Interviewer: The target is RNA polymerase factor sigma-70 from Actinomycetes: MPIQGGGLRAALASVNRQPAVAFYLWRKPEGAYLPLTIDVLRVKGGAITEIVTFHDDQFPRLGLPERLPADGTE

The starting nanobody, numbered sequentially along its chain, is: QVQLQESGGGLVQPGGSLRLSCIASGRTFLIAFMGWFRQVPGKERTFVSGIKWVNDEPYYVNSVKGRFTISRDRAKNTVYLQMNSLKPEDTAVYYCAAILLLSTDFYWGQGTQVTVSS

Here is the predicted structure of the unmutated complex.
């Protein structure tokens, strides 16, 4: 039984048309999930050939949301 | 795709230490993030600490920084949580978790009880 939202949220994303998995951490003072880290994947022939990792301060430059709402509909 | 098995829980006095271990098996090359959550009865599981698989970078919630250390043994596909200076509020069932590349689903172990009490 998958449980997401225990203070850590994983989201699928696309960065320069490459698939990525982004992680956000719940921050009580802000009332939101804020950026933690992201892995951007290069996939060739159905296999992952490279993983590039970025930190929280790089999310805006990568076109990623700088916050996610609590348990919301969007 | 991956299976997780925890060990190391127990009963300790305040100020004591425990080390949790979690062994991963299966398609472990797919792991992106692996770590620990904890749960008190009647409340949801909450993140404690995790490690980024690609570069071993550790992450902690503020309430455990300086007291807990997460680490990894690549040869054994094992993640450790060293818990020092334990407090009664650390009492919980601790679950190992893994998040795979290209997925938002969490894979969970069975849980191990940590009780901090005089």
């Amino acid at each position: 039984m998958p449980i997401q939202g225990g203070g850590l949220r994983a989201a699928l994303a696309s960065v320069n048309r490459q698939p990525a998995v982004a992680f956000y951490l719940w921050r009580k003072p802000e009332g939101a999930y804020l950026p933690l880290t992201i892995d951007v994947l290069r996939v060739k022939g159905g296999a992952i050939t490279e993983i590039v990792t970025f930190h929280d301060d790089q999310f805006p430059r990568l076109g990623l949301p700088e916050r996610l709402p609590a348990d919301g509909t969007e | 795709q991956v299976q997780l098995q925890e060990s190391g829980g127990g009963l300790v006095q305040p100020g004591g230490s425990l080390r949790l271990s979690c062994i991963a098996s299966g398609r472990t090359f797919l792991i992106a993030f692996m770590g620990w959550f904890r749960q008190v009865p009647g409340k949801e599981r909450t993140f404690v600490s995790g490690i980024k698989w690609v570069n071993d970078e550790p992450y902690y919630v503020n309430s455990v920084k300086g007291r807990f250390t997460i680490s990894r043994d690549r040869a054994k596909n094992t993640v450790y949580l060293q818990m020092n200076s334990l407090k009664p509020e650390d009492t919980a069932v601790y679950y190992c978790a893994a998040i795979l590349l290209l997925s938002t689903d969490f894979y969970w172990g069975q849980g191990t009880q940590v009780t901090v009490s005089s």

Designer: Every structure and binding outcome here is computed from modeled complexes, not measured.

Interviewer: What does F33M do in the binder's CDR1?

Designer: It is predicted to bind more tightly and becomes the parent sequence. Phenylalanine rests against target L8, F23 and L36, while methionine keeps only F23, and binder L101 loses target I51. A flexible side chain may fit better, but the contacts don't explain the gain.

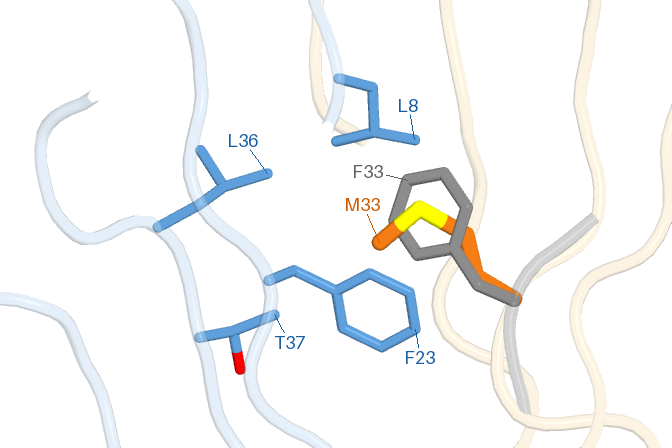
F33M near target L8, F23, L36 and T37, with the old side chain gray, the new one orange and target residues blue. Each close-up shows one of several predicted models, with close polar atoms joined by dashes; the description keeps to bonds found in a majority of the models.

Interviewer: And S103T, in CDR3?

Designer: Predicted binding is essentially unchanged, so serine stays. It grazes target L12 and V21, and threonine only brushes L12, suggesting a peripheral position.

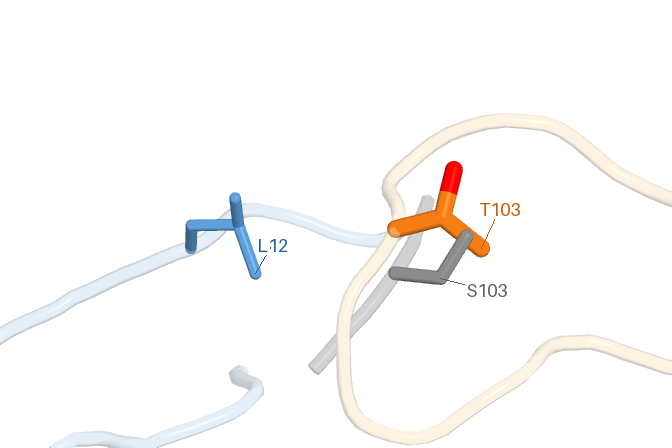
S103T beside target L12.

Interviewer: What about T104A next door?

Designer: That is expected to help, and it joins the parent sequence. Threonine lies against target A10, A11 and L12, and alanine keeps A10 and L12. Binder F106 gains target A10, while binder L102 trades target P19 for I48. A smaller, nonpolar residue may let the loop settle against this hydrophobic strand.

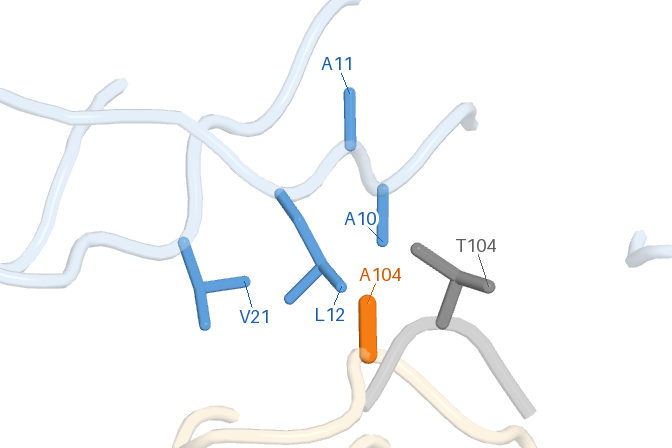
T104A with target A10, A11, L12 and V21.

Interviewer: How does L101W fare in the same loop?

Designer: This mutant is predicted to bind more weakly. Leucine contacts target D39, L41 and I48; tryptophan meets V21, L41 and I51 and hydrogen-bonds to D39. Its bulk may displace its neighbors, since binder L102 loses target L41 and I48, and binder V54 loses target T53.

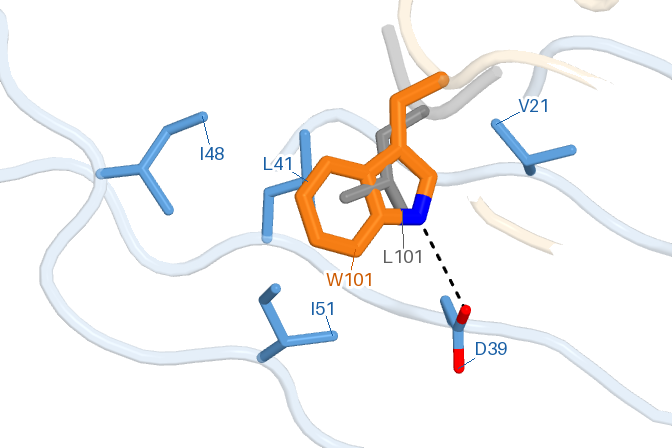
L101W among target V21, D39, L41, I48 and I51.

Interviewer: What about L30F+K52N, spanning CDR1 and CDR2?

Designer: The pair is expected to hurt. Lysine forms a salt bridge with target D39 and hydrogen bonds with T37 and T53, whereas asparagine offers just a hydrogen bond to D39. Phenylalanine leans on target I48, which leucine only skimmed, but binder L102 loses that contact. Losing the lysine's network is a plausible cause, though neither mutation is isolated.

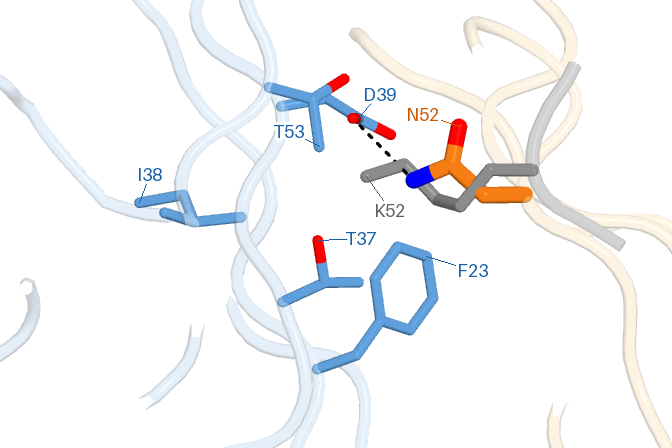
K52N with target F23, T37, I38, D39 and T53.

Interviewer: And S103G+F106V in CDR3?

Designer: Predicted binding is far weaker, with no reliable placement of the nanobody. In the parent sequence, F106 sits against target Q4 and A10, while S103 hardly reaches target L12. Valine may leave a gap and glycine may loosen the loop, but their effects can't be separated.

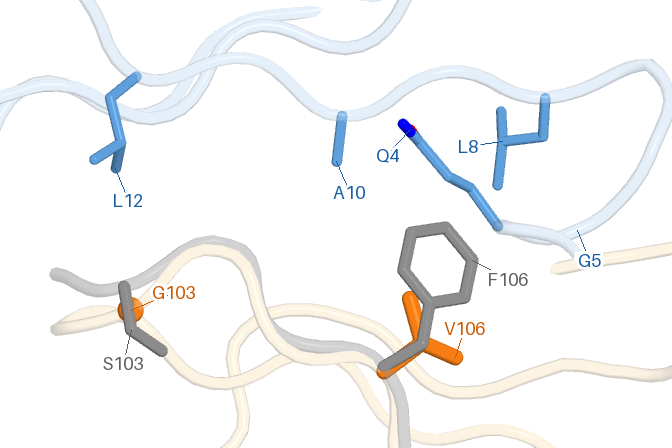
S103G+F106V laid onto the parent sequence's pose, with target Q4, G5, L8, A10 and L12.

Interviewer: What happens with I99L+F106V?

Designer: It is also predicted to bind far more weakly, and its position on the target is uncertain. Binder I99, in CDR3, normally contacts target F23. Sharing F106V with the previous mutant casts suspicion on losing the aromatic ring, without proving it responsible.

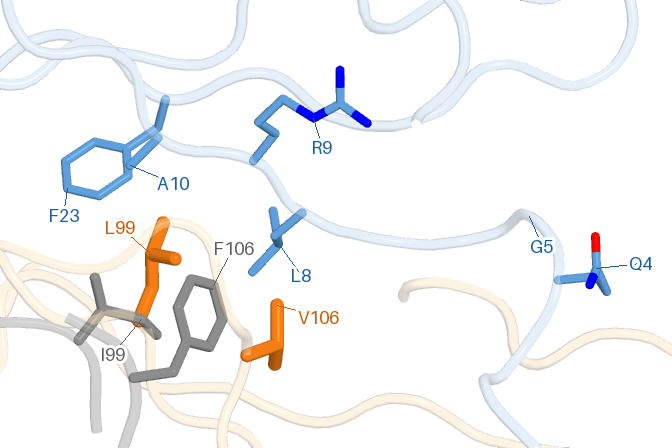
I99L+F106V with target Q4, G5, L8, R9, A10 and F23.

Interviewer: How about Y59G in CDR2?

Designer: Weaker binding is predicted. Tyrosine covers target L36 and T37, while glycine makes no lasting contact. Removing the side chain probably leaves that patch bare and may make the backbone more mobile.

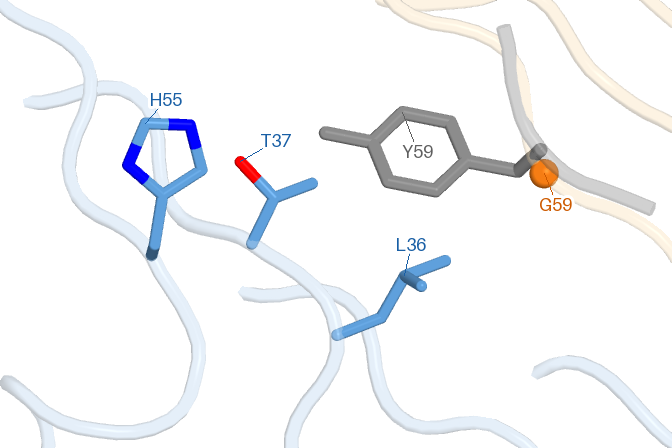
Y59G near target L36, T37 and H55.

Interviewer: And L101I?

Designer: It is expected to hurt. Isoleucine keeps target L41 but exchanges D39 and I48 for V21 and I51, a packing shift resembling tryptophan's, while binder A104 gains target A11. Leucine and isoleucine are the same size, so shape seems to matter here.

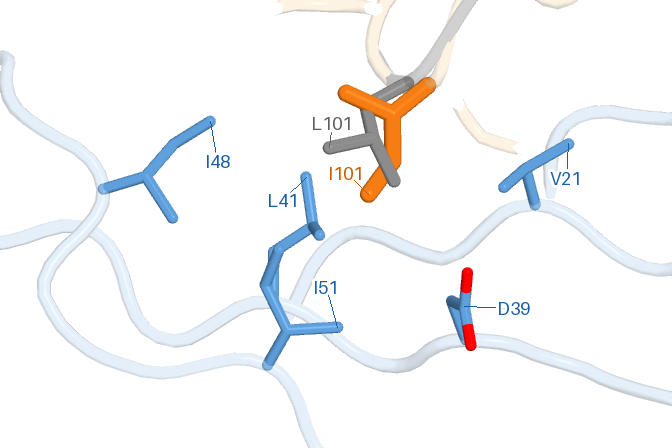
L101I among target V21, D39, L41, I48 and I51.

Interviewer: What does I99L+F106L do?

Designer: It is predicted to bind far more weakly, and no dependable complex emerges. The original residues meet target F23, Q4 and A10. Both replacements are hydrophobic, so that property alone seems insufficient at one or both positions.

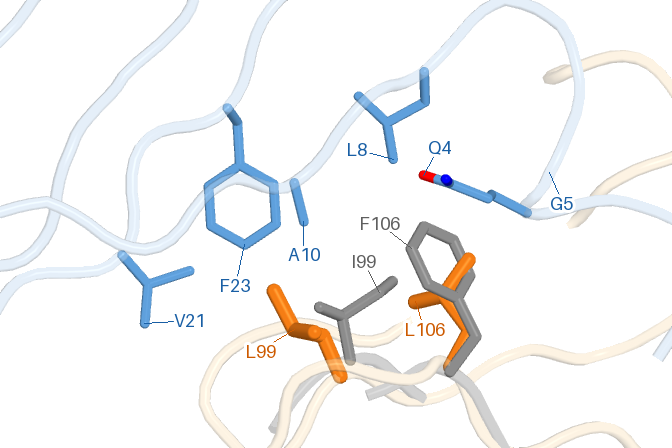
I99L+F106L laid onto the parent sequence's pose, with target Q4, G5, L8, A10, V21 and F23.

Interviewer: And K52Y+L102S?

Designer: Together they are expected to hurt badly, leaving the binding arrangement unresolved. Tyrosine cannot reproduce lysine's salt bridge to target D39, and small, polar serine is a poor match for target L41 and I48, where leucine sat. Either could account for the drop.

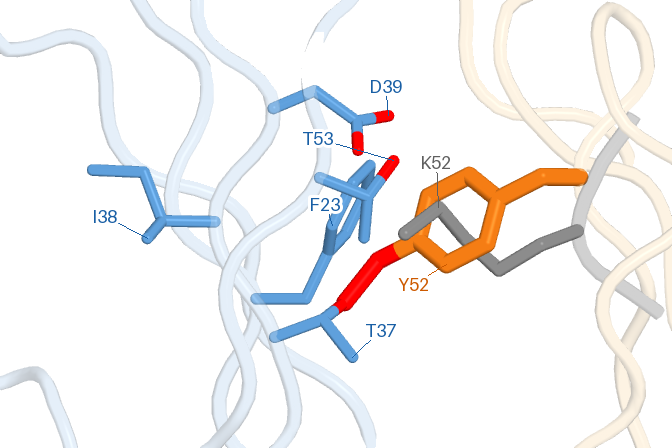
K52Y with target F23, T37, I38, D39 and T53.

Interviewer: What about Y59R+L101V?

Designer: Modeled binding falls sharply, with no trustworthy geometry to inspect. Arginine would bring charge toward target L36 and T37, and valine would shorten the reach toward D39, L41 and I48. Their separate effects are unknown.

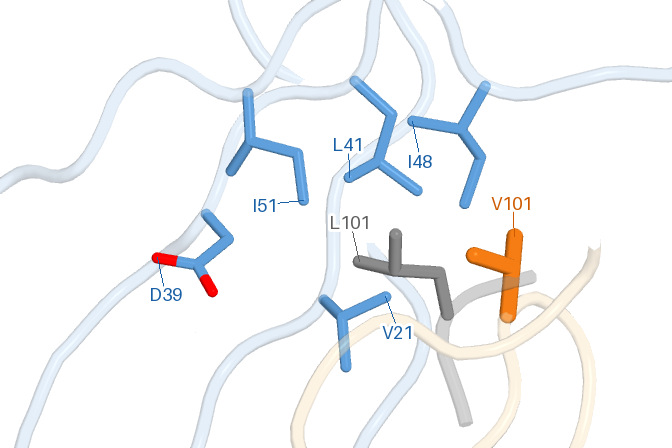
L101V among target V21, D39, L41, I48 and I51.

Interviewer: How does W53F+Y59T fare in CDR2?

Designer: This mutant is predicted to bind more tightly, so both mutations join F33M and T104A in the parent sequence. Neither aromatic residue at binder position 53 steadily touches the target. Threonine keeps target L36 but gives up T37, and binder K52 gains target F23. Tyrosine is therefore dispensable in this setting, perhaps because threonine retains a contact that glycine cannot. Neither mutation can take the credit alone.

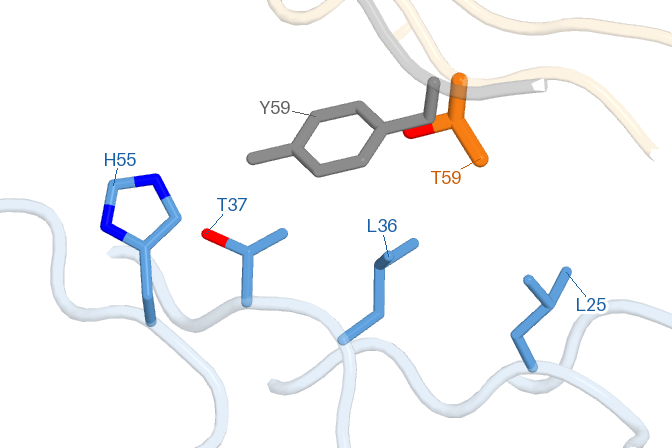
Y59T near target L25, L36, T37 and H55.

Interviewer: And L102M in CDR3?

Designer: It makes little predicted difference, so leucine stays. Methionine keeps target L41 and I48 but loses P19, suggesting some tolerance for a similar hydrophobic side chain. Binder framework E44 also no longer sits near the like-charged target D71, without evident benefit.

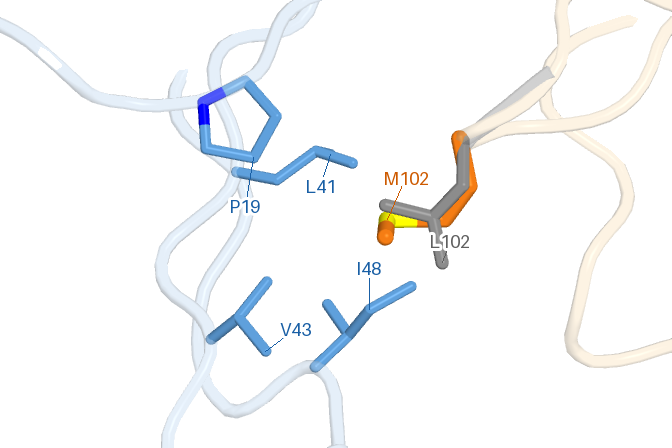
L102M with target P19, L41, V43 and I48.

Interviewer: What does V54D do in CDR2?

Designer: It is expected to hurt. Valine rests on target I51 and T53. Aspartate hydrogen-bonds to T53 but puts a negative charge near target D39, and binder K52 loses its hydrogen bonds to target T37 and T53. Repulsion and the disturbed network probably outweigh the new bond.

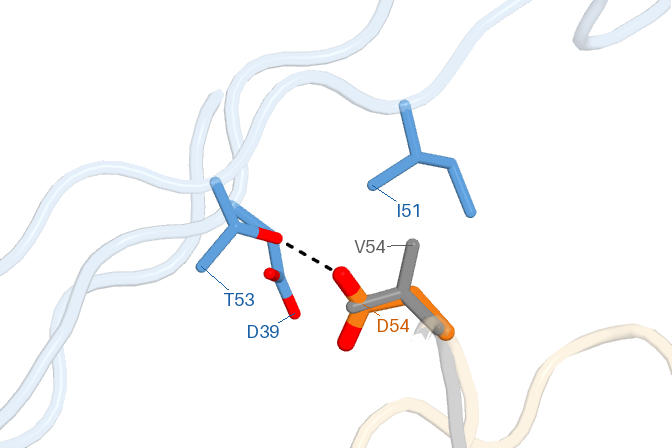
V54D beside target D39, I51 and T53.

Interviewer: And V54K?

Designer: Predicted binding holds about level, and valine stays. Lysine retains target I51 but not T53. Binder K52 loses its hydrogen bond to target T53, while binder T59 gains target L25. Lysine may be tolerated because its hydrocarbon stem still packs and its charge doesn't repel target D39.

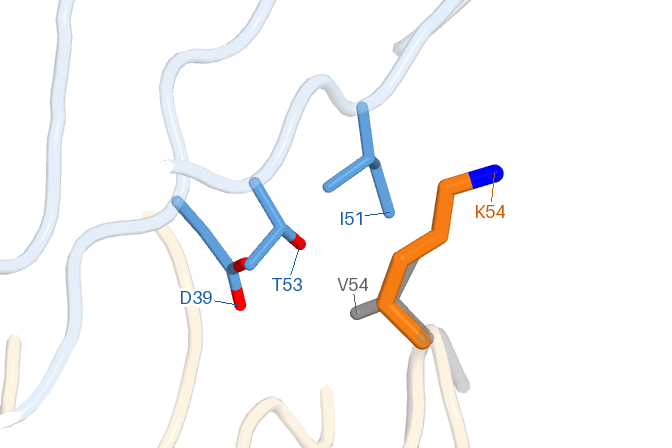
V54K beside target D39, I51 and T53.

Interviewer: Which design comes out best overall?

Designer: F33M+W53F+Y59T+T104A, which is predicted to bind far more tightly than the start and has a confidently modeled interface. Its sequence is: QVQLQESGGGLVQPGGSLRLSCIASGRTFLIAMMGWFRQVPGKERTFVSGIKFVNDEPTYVNSVKGRFTISRDRAKNTVYLQMNSLKPEDTAVYYCAAILLLSADFYWGQGTQVTVSS

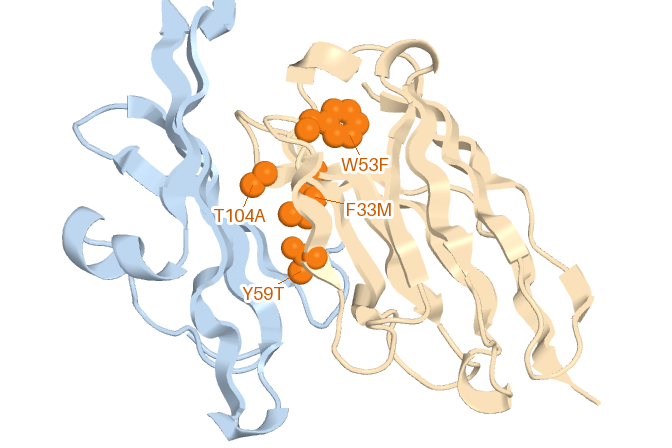
The final complex, with the target pale blue, the binder pale orange and side chains that differ from the start as orange spheres.

Interviewer: What does this target want from a binder?

Designer: The predictions favor a closely fitted hydrophobic surface around a charged anchor. That anchor appears to be binder K52, which pairs with target D39 and hydrogen-bonds to T37 and T53. Binder A32, M33 and I99 gather around target F23, while binder L101 and L102 cover target L41, and binder F106 meets target Q4 and A10. The unmutated framework residues F37, R45, F47 and W108 hold the target's stretch from I3 to L8 through packing and backbone hydrogen bonds.

On the binder, the predictions prefer methionine at 33, small alanine at 104, leucine at 101, and leucine or methionine at 102. Threonine suits 59 alongside phenylalanine at 53, and 54 accepts valine or lysine. They disfavor aspartate at 54, glycine at 59, and tryptophan or isoleucine at 101. They also favor keeping K52, I99 and F106, though that evidence comes only from paired mutations.